Target, a CdiI immunity protein domain-containing protein from Gammaproteobacteria: MSRESELRDEFPILAYLLECWYYQGIWTEFKNDEEIWEKAFESAESHGLLAAFNESSTMLGRSETEIHEFIQLFSEANLNADVSYSKEWLYKLYHWLKSRCSGKVL

Starting design, a minibinder of 73 residues: NEIEERIRARRREFHRAALRYILASKDKKDDDDDDDDDDAAIFSGSGSLSPEEIIEEAEERWKIFEKYLRANQ

Here is the predicted structure of the unmutated complex.
């Protein structure tokens, strides 16, 4: 099984979020990451939000290099090649999801 | 080119719909018993597909649809 396939099996929601939303022209549609996430998750049920949150929590436990590799594999837009930016992006997503999960009961 | 941009936009909408389906799915708990073949078979007709299996099926269906779109340009 390829590295990409293994990562997609473990992180399907994160991979798809990057593939479907983070394309070359994304910043002509949205102002910032939070607007993208509001749209991508607008119809999510509590289980879906929790699954996404758990994926982000798990990926944050990986090295900065592995986080960067994951984002580069699945983003069609370049989210900047800087390793520290990749981790910062994931950290922001993690906290955004955490606040959404805290406002909802399972 | 305009044709390629149009196809890319359709691909994005196609896969965004698949993600929305994944996020809105209740935990079906692998209810794989004899949940049945139904007309909602596009994404859920195979029973208890995992999110990654749904993504793989969506990729396969997109390839077929893309050929159709290009043939009708």

The site on the target combined helical residues, including Arg8, Pro12, Ile13, Tyr16, Glu19 and Cys20, with loop residues such as Tyr23, Ala44 and Glu45. The binder met it with its first helix (the stretch from Arg11 to Leu23) and its third (from Pro51 to Glu59). All structures and binding changes were computed, not measured, and reflect how a structure prediction model rated each variant's interface.

The first variant, His15Lys/Ile55Ala, was favored by the calculation. Binder His15 had hydrogen-bonded to target Tyr16. Lysine gave up that bond but still lay against target Tyr16 and Cys20, and it formed a salt bridge with Glu19, despite the like charge of Arg8 nearby. Alanine at 55 kept target Tyr16 while losing Arg8 and Pro12, and binder Glu59 now hydrogen-bonded to the tyrosine. Either mutation could have supplied the gain, and both were carried forward.

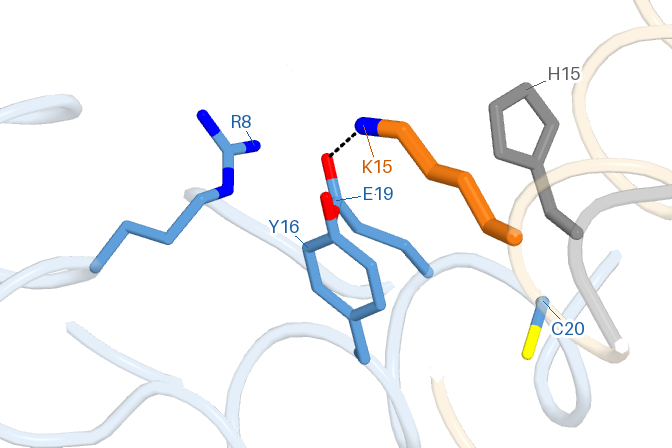
His15Lys beside target Arg8, Tyr16, Glu19 and Cys20, with the old side chain gray, the new one orange and the target's residues blue. Throughout, dashed lines are the polar contacts of just the one model drawn; only those that persist from model to model count as bonds in the text.

Glu56Tyr, in the third helix, decreased predicted affinity. The glutamate had sat near target Asp9, whereas tyrosine found no lasting partner. Removing a like charge might have been expected to help, so the contacts did not explain the loss.

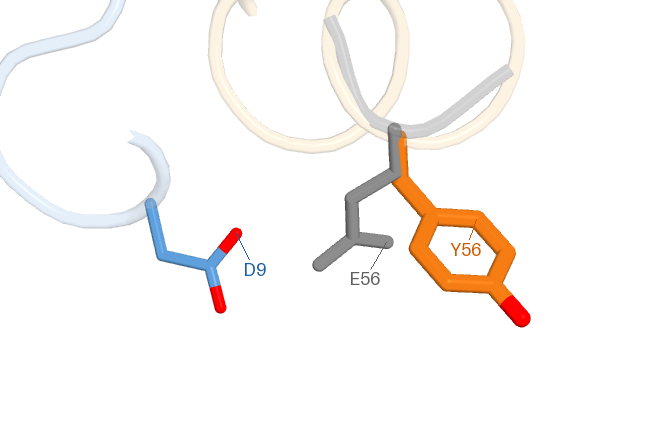
Glu56Tyr, shown with target Asp9.

Leu19Val/Ala24Gln was strongly disfavored, and the model could no longer place the binder reliably. Binder Leu19 had rested on target Ile13 and Tyr16, while Ala24 had only grazed target Ser43, Glu45 and His47. The shorter valine may have left a hydrophobic gap, or glutamine may have crowded its neighbors.

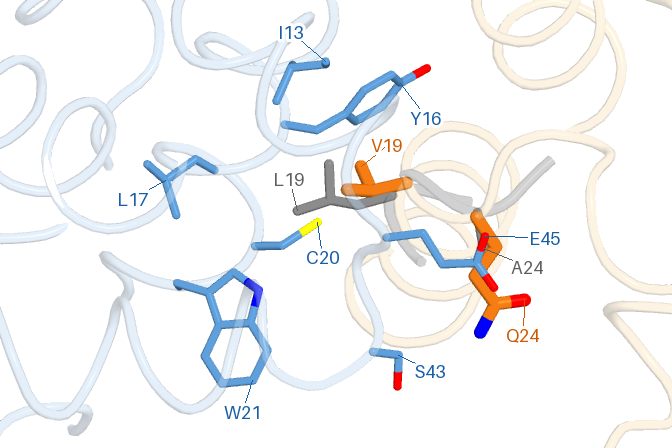
Leu19Val/Ala24Gln among target Ile13, Tyr16, Leu17, Ser43 and Glu45.

Predicted affinity fell with Lys15Phe/Pro51Val. Phenylalanine touched target Tyr16 but lost the lysine's contact with Cys20 and its salt bridge to Glu19. Valine sat more firmly on target Pro12 than proline had. The missing charge pair was a plausible cause, although neither mutation was tested alone.

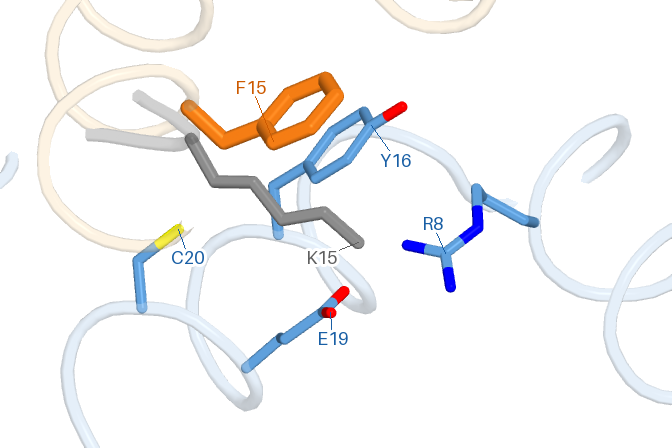
Lys15Phe, shown with target Arg8, Tyr16, Glu19 and Cys20.

Arg16Phe caused a large decrease in predicted affinity and left the binding mode uncertain. From the first helix, the arginine had lain against target Cys20 and Trp21 and hydrogen-bonded to the Cys20 backbone. A phenyl ring offers packing surface but cannot make that bond, which suggested that arginine's polar tip, its flexible shape or both mattered here.

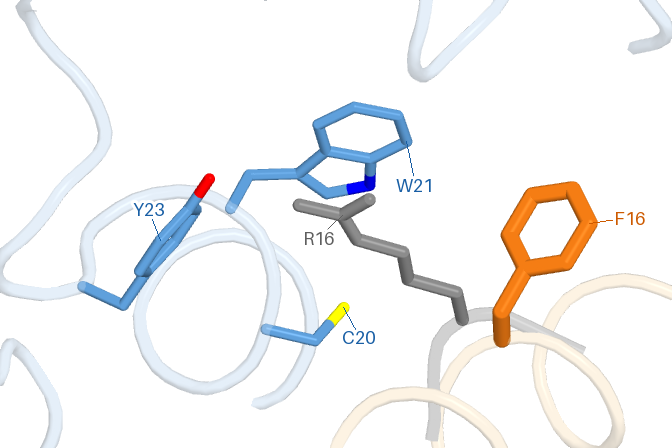
Arg16Phe laid onto the earlier design's pose, near target Cys20, Trp21 and Tyr23.

The calculation disfavored Asp27Met, in a binder loop. The aspartate had been close to the like charge of target Glu45, and methionine instead leaned on target His47. That exchange looked helpful, and the contacts gave no clear reason for the decline.

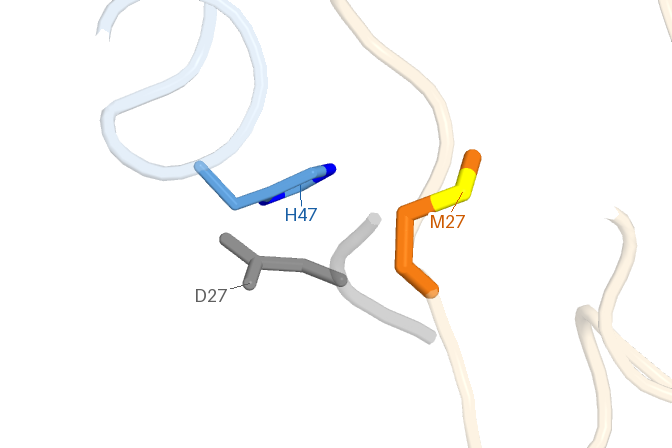
Asp27Met near target His47, with the old binder laid onto the new pose.

With Arg11Asn/Glu59Val, predicted affinity dropped sharply and no dependable complex emerged. In the best design so far, binder Arg11 had no stable target partner. Glu59, however, touched target Arg8 and Tyr16, forming a salt bridge with the former and a hydrogen bond with the latter. Valine's side chain can make neither bond, so it was the likelier cause, though not an isolated one.

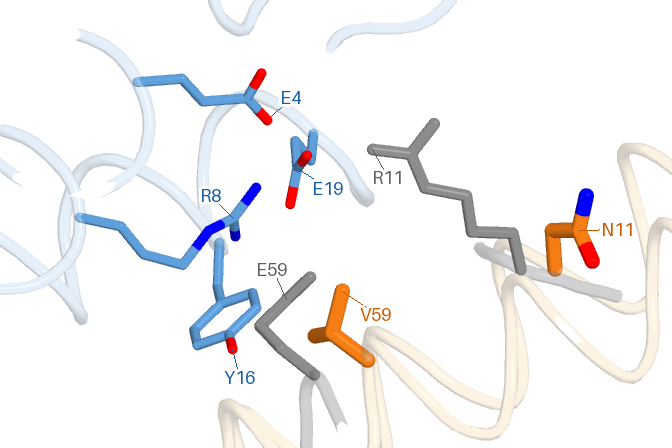
Arg11Asn/Glu59Val, shown with target Glu4, Arg8, Tyr16 and Glu19.

Arg16Ala/Lys26Glu was heavily disfavored, with the binder's position unresolved. Alanine was presumably too short to replace the arginine's contacts with target Cys20 and Trp21. The second mutation reversed the charge of a loop residue that had touched target His47 and shared a backbone hydrogen bond with it, and this may have added to the loss.

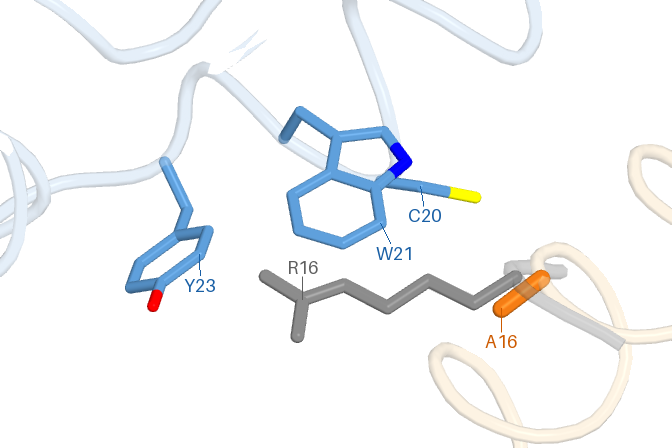
Arg16Ala beside target Cys20, Trp21 and Tyr23.

Lys26Arg/Asp37Asn left predicted affinity essentially unchanged and was not kept. Arginine only brushed target His47, without the lysine's backbone hydrogen bond, and loop position 37 had no consistent target contact before or after. The His47 interaction therefore seemed to contribute little.

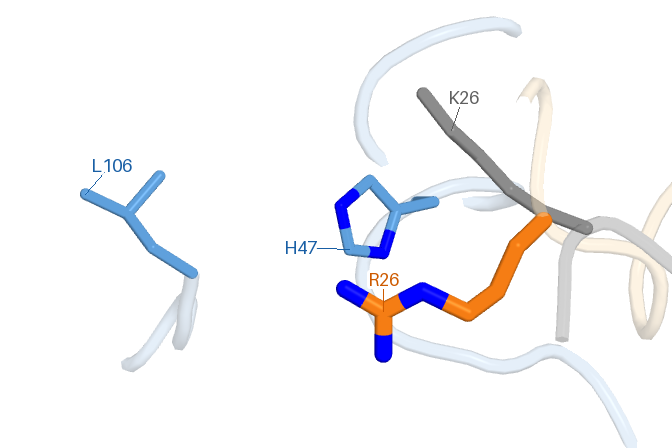
Lys26Arg, shown with target His47 and Leu106.

Ala58Thr increased predicted affinity and joined Lys15 and Ala55 in the best design so far. From the third helix, alanine had scarcely reached target Tyr16, whereas threonine settled against it. Binder Ile22 also gained contact with that tyrosine as Ala18 lost it, and Ala55 reached target Arg8. A modestly larger side chain probably filled spare room beside the ring.

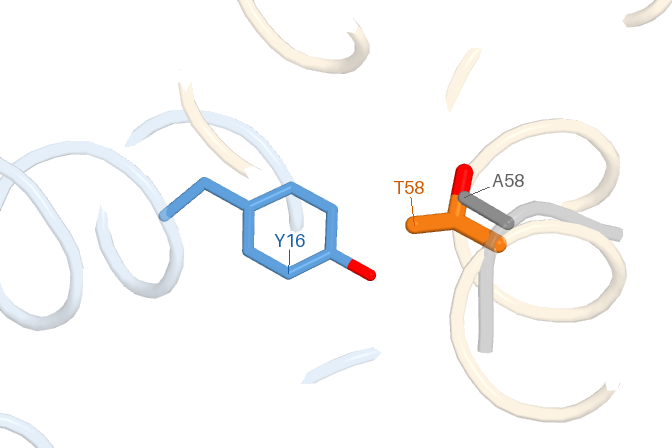
Ala58Thr beside target Tyr16.

The calculation strongly disfavored Arg16Val/Leu19Gln and gave no trustworthy structure for the complex. Valine could not reproduce the arginine's hydrogen bond to the backbone of target Cys20, and glutamine put a polar amide where leucine had met target Ile13 and Tyr16. Either change in the first helix could have been responsible.

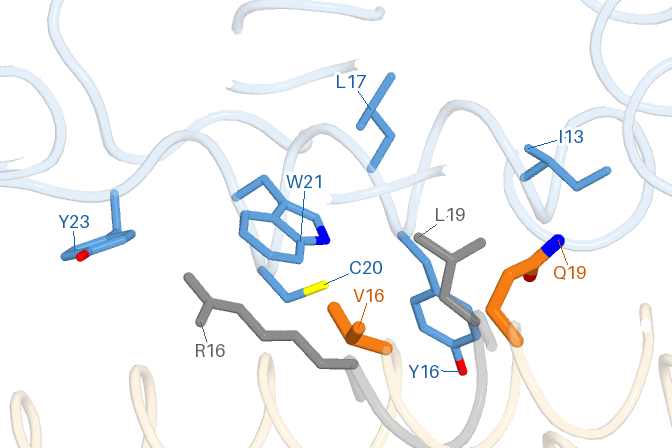
Arg16Val/Leu19Gln laid onto the earlier design's pose, near target Ile13, Tyr16, Cys20 and Trp21.

Leu23Gln/Ala55Leu greatly decreased predicted affinity, leaving the docking in doubt. Binder Leu23 had nestled among target Ile13, Phe41, Ala44 and Gly48, with a hydrogen bond between its backbone and that of target Glu45. Such nonpolar surroundings would poorly repay the cost of stripping water from glutamine. Leucine at 55 may also have crowded target Arg8 and Tyr16, where alanine had fitted.

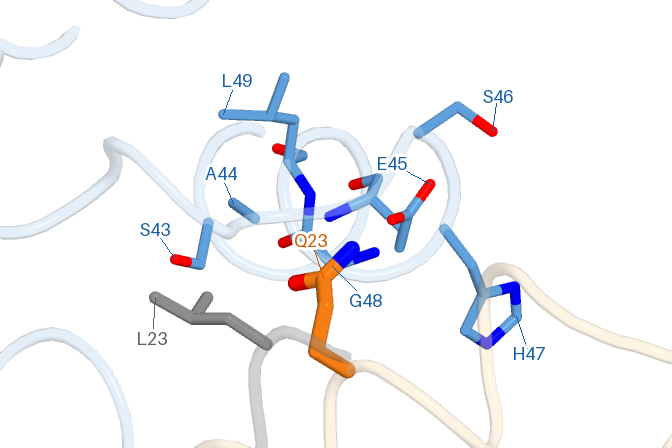
Leu23Gln laid onto the earlier design's pose, beside target Ala44, Glu45, His47 and Gly48.

Arg12Leu/Ile22Glu was also strongly disfavored, and its placement was unreliable. In the first helix, Arg12 had contacted target Cys20 and Tyr23, and Ile22 had covered target Ile13 and Tyr16. A carboxylate on that hydrophobic patch was probably costly, but leucine's shorter reach could have contributed too.

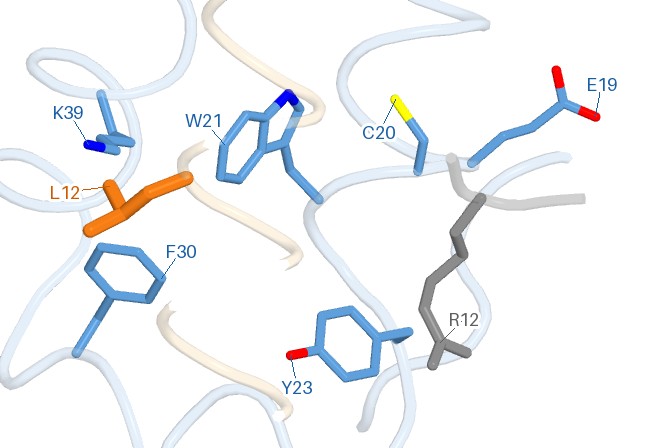
Arg12Leu laid onto the earlier design's pose, near target Glu19, Cys20, Trp21 and Tyr23.

On its own, Leu19Gln produced a steep decrease in predicted affinity, with no well-defined complex. It was thus damaging even without Arg16Val. Glutamine is close to leucine in size but polar, so target Ile13 and Tyr16 appeared to need a hydrophobic partner here.

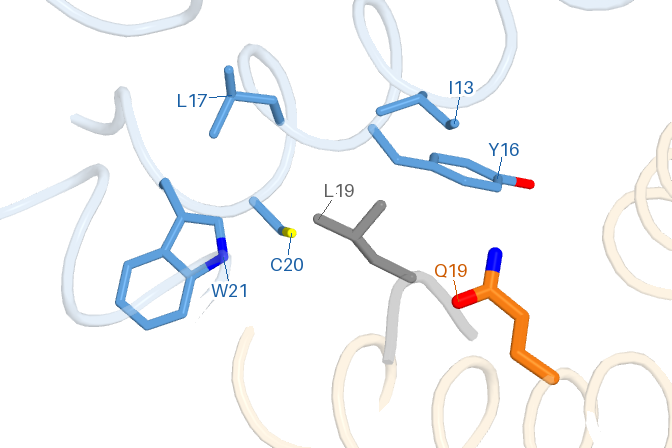
Leu19Gln laid onto the earlier design's pose, among target Ile13, Tyr16, Leu17, Cys20 and Trp21.

Ala55Met was heavily disfavored by the calculation. Alanine had touched target Arg8 and Tyr16, with a backbone hydrogen bond to the tyrosine. Methionine lay on target Pro12 and Tyr16 without that bond, and binder Ile22 lost its hold on target Ile13 and Tyr16. The extra bulk may have wedged the neighboring surfaces apart.

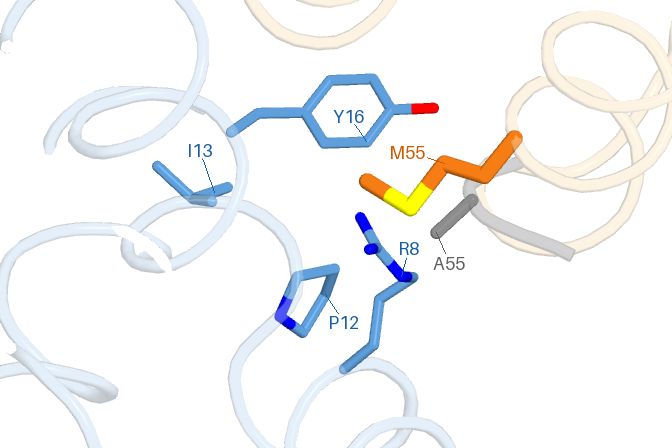
Ala55Met, shown with target Arg8, Pro12, Ile13 and Tyr16.

Predicted affinity decreased greatly with Arg16Leu/Ala55Val. Leucine preserved the packing against target Cys20 and Trp21 but not the hydrogen bond to the Cys20 backbone. Valine touched target Arg8 and Pro12, losing both the packing and the backbone hydrogen bond with Tyr16. Nonpolar contact apparently could not make up for these losses, though each mutation's share was unknown.

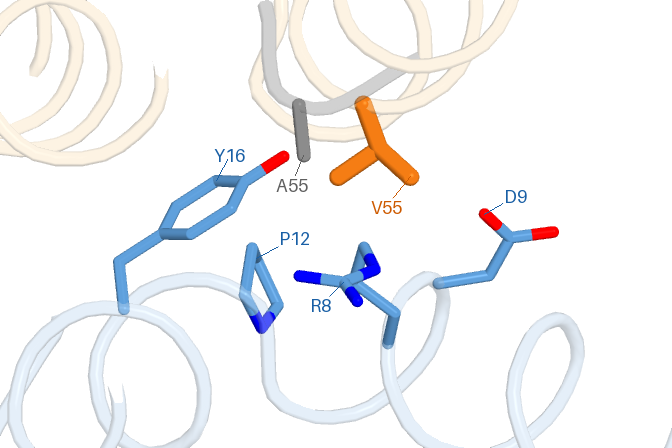
Ala55Val beside target Arg8, Asp9, Pro12 and Tyr16.

Thr58Asp/Glu59Gly was strongly disfavored, and the model found no convincing arrangement. Aspartate placed a charge where threonine had met target Tyr16, while glycine removed the side chain that bonded to target Arg8 and Tyr16. Glycine also tends to destabilize helices, so the third helix itself may have suffered.

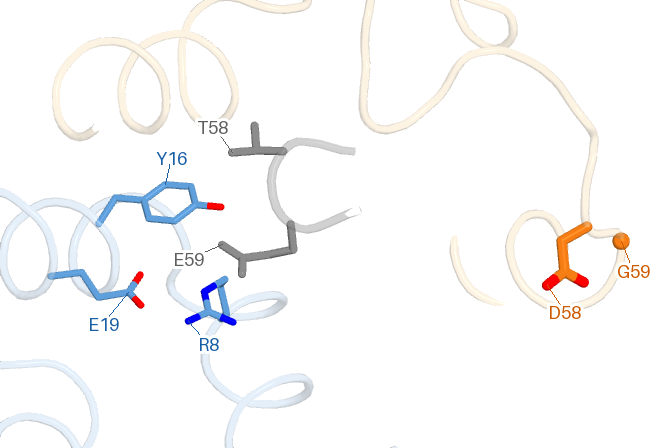
Thr58Asp/Glu59Gly laid onto the earlier design's pose, near target Arg8, Tyr16 and Glu19.

Ile22Met/Glu52Lys increased predicted affinity, and both mutations were kept. Methionine retained the isoleucine's contacts with target Ile13 and Tyr16 and extended to Pro12. Lysine touched target Asp9 as glutamate had, now with a complementary charge, although no salt bridge appeared. Binder Pro51 also gained contact with target Ile13. Broader packing, better charge matching or both could explain the gain.

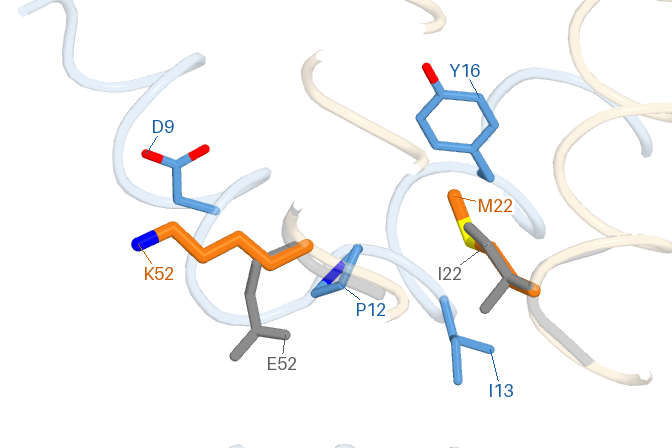
Ile22Met/Glu52Lys, shown with target Asp9, Pro12, Ile13 and Tyr16.

The best design overall carried His15Lys/Ile22Met/Glu52Lys/Ile55Ala/Ala58Thr. Its predicted affinity was far higher than that of the starting design, and its interface was modelled with confidence.

Final design: NEIEERIRARRREFKRAALRYMLASKDKKDDDDDDDDDDAAIFSGSGSLSPKEIAEETEERWKIFEKYLRANQ

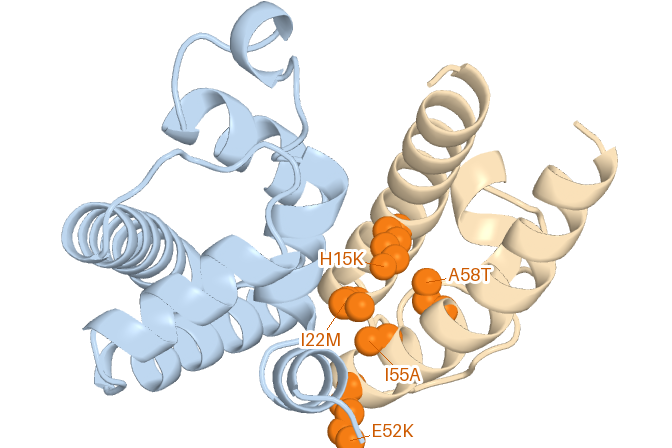
The whole final complex, with the target pale blue, the binder pale orange and the side chains that differ from the start as orange spheres.

Taken together, the predictions favored a binder that enclosed target Tyr16 between two helices and covered the nonpolar surface around Pro12, Ile13 and Phe41. On the binder's first helix, that meant hydrophobic side chains: leucine at 19 and 23, and methionine or isoleucine at 22. On the third, it meant a small alanine at 55 and threonine at 58. Around this core, the favored designs paired binder Lys15 with target Glu19, binder Arg16 with the backbone of target Cys20, and binder Glu59 with target Arg8 and Tyr16. The best also placed binder Lys52 beside target Asp9.

The clearest things to avoid, each strongly disfavored as a single mutation, were a polar glutamine at 19, a bulky methionine at 55 and phenylalanine at 16, where every variant that replaced arginine fared badly. Tyrosine at 56 and methionine at 27 carried smaller predicted penalties. The predictions also argued against polar or charged residues at 22 and 23 and against removing Lys15 or Glu59, though that evidence came only from paired mutations.